Mutations in a minibinder against a fungal CFEM domain-containing protein

Target sequence: MKFLFVLLLTASTAYGCGDNAYRCKHPDKSVNDMWKVTHRICDELKEDDCYCSHWAEYYCDPSGDNINEFKRRCNNEGENWYWSEC

Starting binder sequence: QYEDDQQELQLLQQKLRQVQRYLRQLQQQNRQQPSPEIQQELRDARQEIRETRRLIRYYRRRIRAAQ

A model of the two together, with the target as the first chain:
């Protein structure tokens, strides 16, 4: 019920990720918990979401200097958080 | 707040199928034209599968406990 309708209904039109899309990852967090972190940082940087078909998750598609800033914020989210590429 | 554990489980099962398909594609690419990049992606796909299966087991236990 709520999983896709909340994310899909409120998200802008998501496109498929290219080569330079990133998410924040934690080995013990759920898909939704990891997405909340990725989405928050992506929104703070004013960048777009994209869908990564390789890993079946939504990623951030940052540009320019925001690529390294996204990665830095993922790594600084807390212990065992790190960035990962689509 | 109580999360919809069944919804999380469905997302994880769909993710597992997609990553397994990608792993098969990577295995085929590696047989055709091996590269360090493909070999790293194979390792990443296997790790993703392991982590996804661990979460699936976790949510299955939570759902059984709630029944």
């Amino acid at each position: 019920m709520k999983f896709l309708f909340v994310l899909l209904l409120t998200a802008s039109t998501a496109y498929g990720c290219g080569d330079n899309a990133y998410r924040c990852k934690h080995p013990d967090k759920s898909v939704n918990d990891m997405w909340k972190v990725t989405h928050r940082i992506c929104d703070e940087l004013k960048e777009d979401d994209c869908y990564c078909s390789h890993w079946a998750e939504y990623y951030c598609d940052p540009s320019g200097d925001n690529i390294n800033e996204f990665k830095r914020r993922c790594n600084n989210e807390g212990e065992n958080w790190y960035w990962s590429e689509c | 707040q109580y999360e919809d554990d069944q919804q999380e489980l469905q997302l994880l099962q769909q993710k597992l199928r997609q990553v397994q398909r990608y792993l098969r594609q990577l295995q085929q690419q590696n047989r055709q034209q091996p590269s360090p990049e493909i070999q790293q992606e194979l390792r990443d796909a296997r790790q993703e599968i392991r982590e996804t299966r661990r979460l699936i087991r976790y949510y299955r236990r939570r759902i059984r406990a709630a029944q």

The target is an extracellular membrane CFEM domain-containing protein from sordariomyceta, or possibly one domain of it. The 67-residue binder meets it with two helices, covering target H54, W55 and A56, the charged R23, K25 and E57, and a stretch from P27 to N32. All structures and binding effects described here are computed, not measured.

1. E41→Y/E51→Q, both in helix 2, comes out behind the starting design in the prediction. Binder E41 rests against target W55, whereas Y41 finds no lasting partner. Binder Q51 gives up the glutamate's salt bridge to target K25 and contact with P27, instead hydrogen-bonding to N75 and the W81 backbone as the pose shifts. The starting design remains the incumbent, the best so far and the basis for the next design.

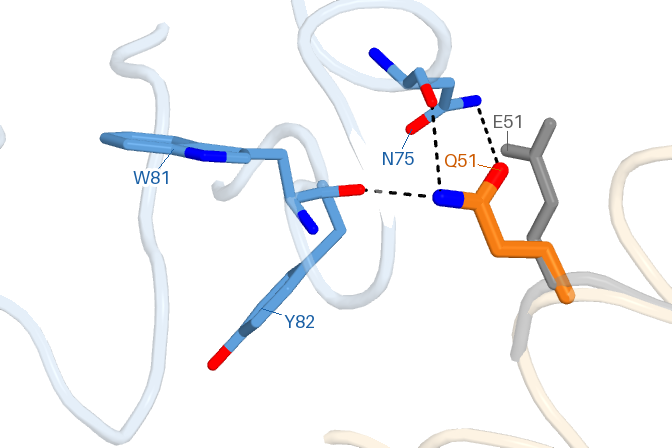
E51→Q near target N75, W81 and Y82, with the old binder overlaid on the new pose (old side chain gray, new orange, target blue). The close-ups each come from a single predicted structure, whose polar contacts are dashed; the text counts only contacts that most of the models share.

2. Q7→L/E48→W is predicted to diminish binding sharply. Binder Q7, in helix 1, only grazes the target, but E48, in helix 2, forms salt bridges with target R23 and K25 and lies against W55. The variant cannot be placed reliably. Replacing that acid with a bulky neutral ring is the likelier cause.

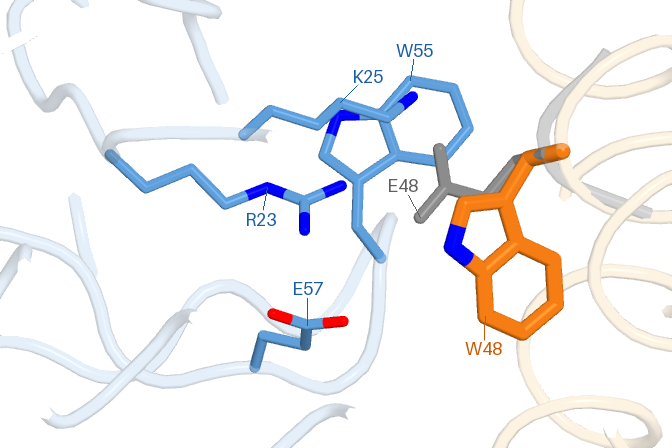
E48→W, overlaid on the earlier pose, with target R23, K25, W55 and E57.

3. E48→L/E51→Y is far less likely to bind, by the model, and has no dependable pose. Neither leucine nor tyrosine can replace the glutamates' salt bridges to target R23 and K25, which probably leaves that basic patch without a countercharge.

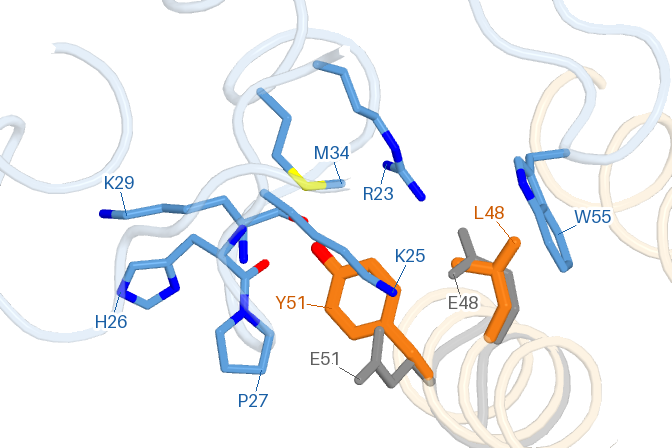
E48→L/E51→Y on the earlier pose, near target R23, K25, P27 and W55.

4. E8→T/E41→Q is computed to be strongly unfavorable. Binder E8, in helix 1, hydrogen-bonds to target N32, while binder E41 touches target W55. Threonine shortens the reach at position 8, and both mutations remove negative charge. Either effect could matter, as the new contacts are uncertain.

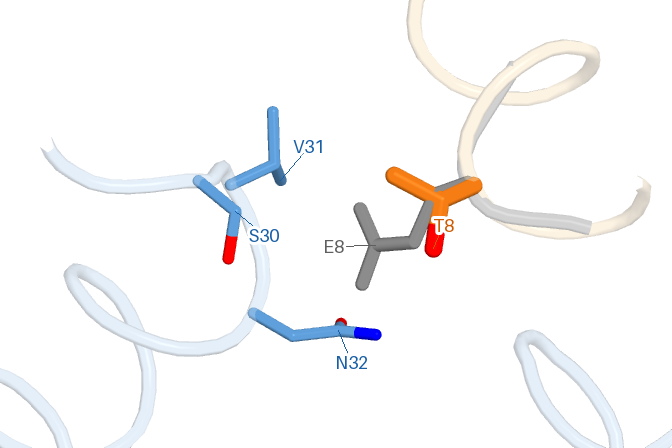
E8→T on the earlier pose, beside target S30, V31 and N32.

5. E8→T/Y22→N falls far behind in the prediction, with no clear placement. Besides shortening binder E8, it removes the helix 1 tyrosine that hydrogen-bonds to target H54 and lies against H54 and W55. Asparagine presumably cannot cover those rings, although its effect is not separated from that of E8→T.

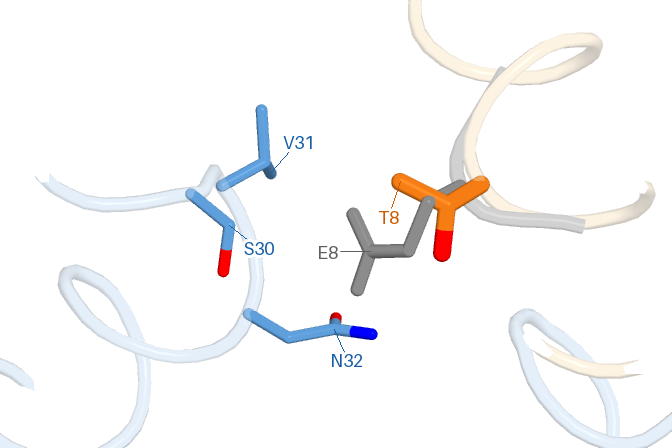
Target S30, V31 and N32 around E8→T, superimposed on the earlier pose.

6. With E8→H/E51→D, predicted binding diminishes greatly, and the pose is unresolved. Histidine removes the acid facing target N32. Aspartate keeps the charge facing target K25 but is one methylene shorter, so the salt bridge may be out of reach.

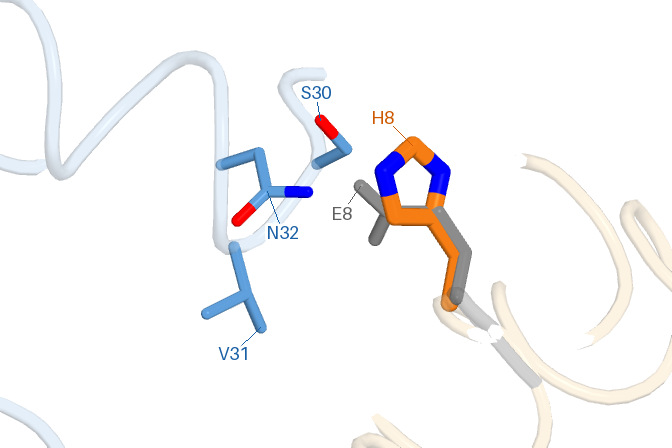
E8→H set into the earlier pose, with target S30, V31 and N32.

7. Q18→I/V19→G, both in helix 1, is predicted to boost binding. Binder I18 loses the glutamine's hydrogen bonds to target Y51 and the S53 backbone but stays against A56, a suitably nonpolar partner. Binder V19 presses on target W55, whereas G19 only brushes H54 and W55. Elsewhere, binder L11 and K15 gain contact with target V31, and K15 hydrogen-bonds to the target W55 backbone. Packing is lost between binder K15 and target A56 and E57, and between binder E41 and target W55. Glycine may let the helix settle differently, but neither mutation is tested alone. This design becomes the incumbent.

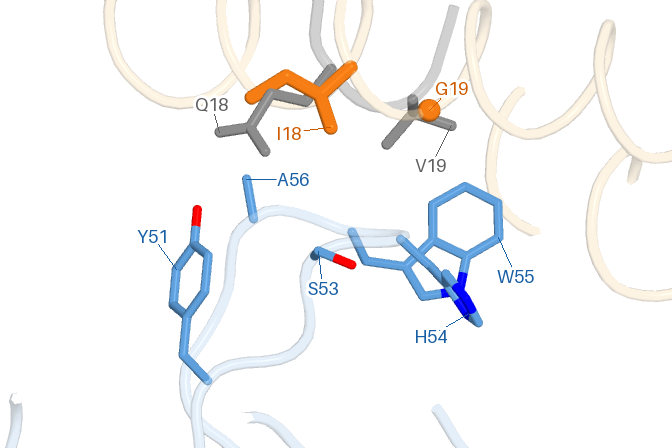
Q18→I/V19→G with target Y51, S53, H54, W55 and A56.

8. R53→Q/R54→H, in helix 2, comes out ahead in the prediction. Binder position 53 has no persistent target contact before or after. Binder R54 forms a salt bridge with target D28 and a hydrogen bond to the P27 backbone, while the histidine merely skims P27. These contacts do not explain the gain. Both mutations are carried forward.

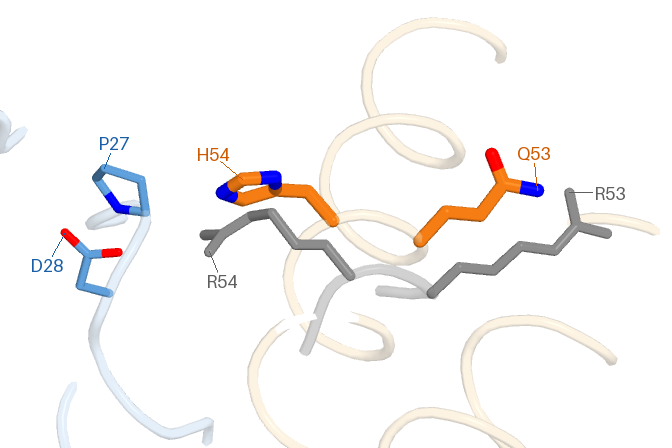
R53→Q/R54→H with target P27 and D28.

9. K15→N/E48→M is computed to be highly unfavorable and yields no trustworthy pose. Asparagine cannot reproduce the salt bridge from binder K15 to target E57, nor methionine those from binder E48 to target R23 and K25. Lost charge pairing on both helices is a plausible explanation.

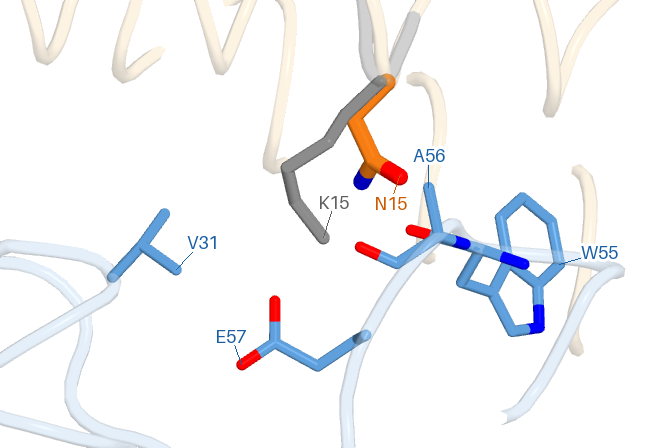
K15→N on the earlier pose, among target V31, W55, A56 and E57.

10. By the model, I18→N/Y22→N is much less likely to bind. In the incumbent, binder I18 covers target A56, and binder Y22 covers target H54 and W55. The variant's placement is uncertain, but small polar amides probably suit this methyl group and these rings poorly.

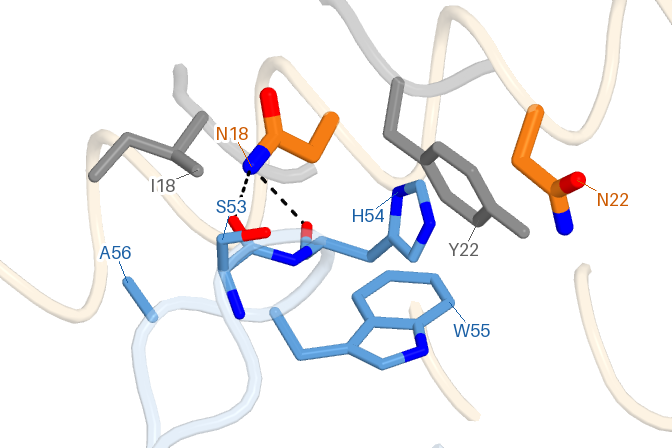
I18→N/Y22→N with target S53, H54, W55 and A56.

11. Q14→H/E41→Q comes out about level in the prediction, and the incumbent stays. Neither original binder residue now holds a steady contact; H14, in helix 1, just reaches target A56, and Q41 remains unengaged. This tolerance hints that E8→T drives the loss in design 4, although binder E41 still touches the target in that design's parent.

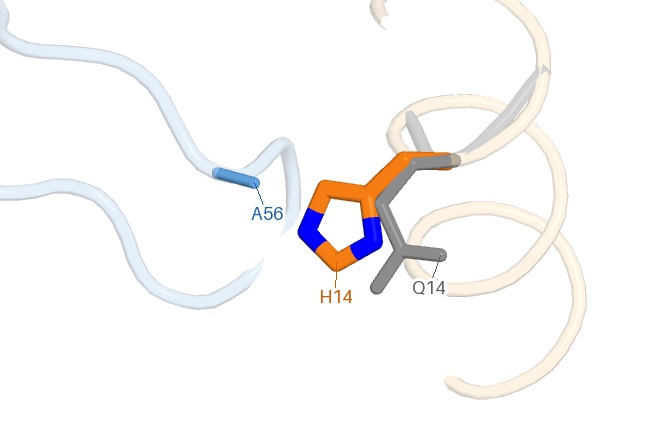
Q14→H beside target A56.

12. E8→F/I18→V is predicted to diminish binding severely, leaving the pose in doubt. In the incumbent, binder E8 lies against target S30 and hydrogen-bonds to the V31 backbone, a bond that a phenyl ring cannot make. Valine also offers target A56 less surface than isoleucine does. Both may contribute.

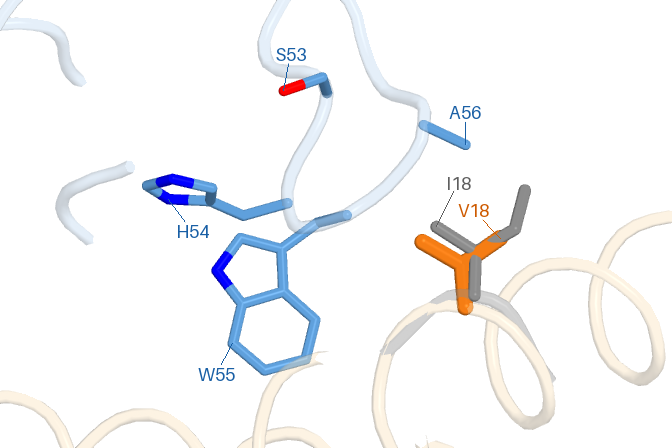
I18→V on the earlier pose, near target S53, H54, W55 and A56.

13. G19→A/A45→V lands far behind the incumbent in the prediction. Binder G19, in helix 1, lightly touches target W55, and binder A45, in helix 2, sits against it. Enlarging both may crowd the tryptophan, though no reliable pose confirms this. The starting design accommodates V19 with A45, so suspicion falls on V45 or the combination.

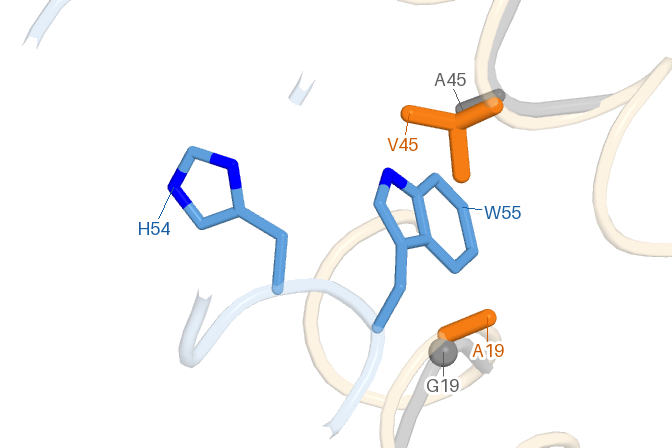
G19→A/A45→V overlaid on the earlier pose, with target H54 and W55.

14. L11→E/A45→W is computed to be very unfavorable, with no settled binding mode. Glutamate puts a charge where binder L11, in helix 1, meets the nonpolar target V31. Tryptophan puts a large ring where only the methyl of binder A45 meets target W55. Either mismatch could account for the result.

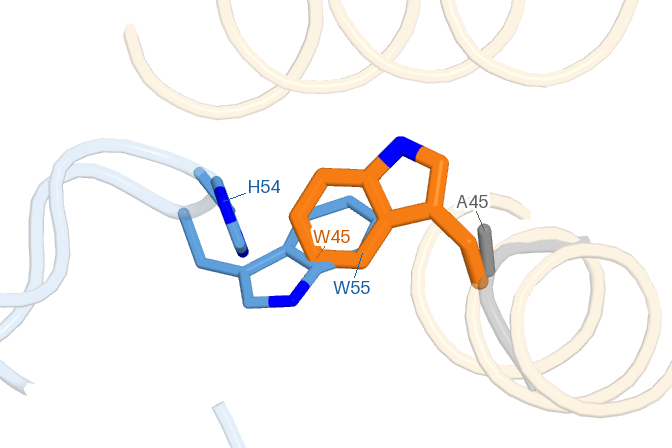
A45→W on the earlier pose, next to target H54 and W55.

15. P34→G/Y58→I is more likely to bind, by the model. Binder position 34, in the loop between the helices, has no stable target contact in either form. In helix 2, binder I58 rests on target D28, where Y58 has no steady partner. Binder L55 also gains contact with D28, and binder H54 hydrogen-bonds to it. A better fit of isoleucine, a more flexible loop, or both may be responsible. This design becomes the incumbent.

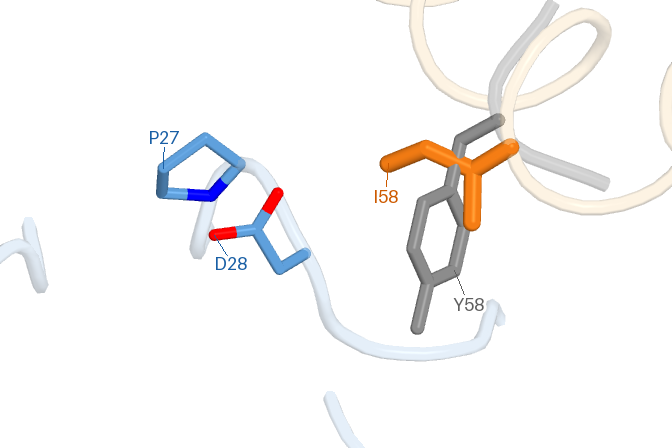
Y58→I with target P27 and D28.

16. E48→D/L55→E is predicted to diminish binding greatly, and the variant cannot be positioned with confidence. Aspartate retains the charge of binder E48 but may not span target R23 and K25. Binder E55 would place an acid beside target D28, probably turning the leucine's packing into repulsion.

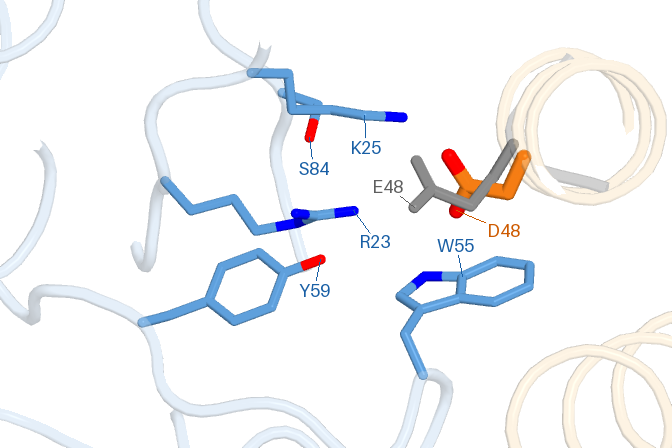
E48→D on the earlier pose, with target R23, K25, W55, Y59 and S84.

Design 15 is the best overall. It carries Q18→I/V19→G/P34→G/R53→Q/R54→H/Y58→I, comes out far ahead of the start in the prediction, and has a confidently modelled interface.

Final binder sequence: QYEDDQQELQLLQQKLRIGQRYLRQLQQQNRQQGSPEIQQELRDARQEIRETQHLIRIYRRRIRAAQ

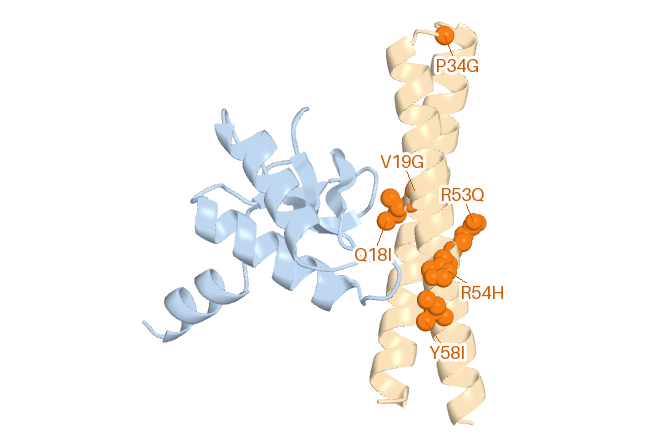
The final complex, with the target pale blue, the binder pale orange and side chains that differ from the start as orange spheres.

Because all mutations come in pairs, preferences at single positions are inferences. The predictions favor a largely nonpolar surface around target H54, W55 and A56: binder I18 and I49, an aromatic Y22, and small residues at 19 and 45. They also favor long, complementary charged side chains, with binder E48 facing target R23 and K25, binder E51 facing target K25 and Y82, and binder K15 facing target E57. At one edge, target V31 takes a backbone hydrogen bond with binder E8 and nonpolar contact from binder L11. At another, target D28 takes a hydrogen bond from binder H54 and aliphatic packing from binder L55 and I58. The predictions argue against neutralizing or shortening the binder's glutamates at 8, 48 and 51, placing small polar residues at 18 and 22, enlarging 45, or introducing acids at 11 and 55.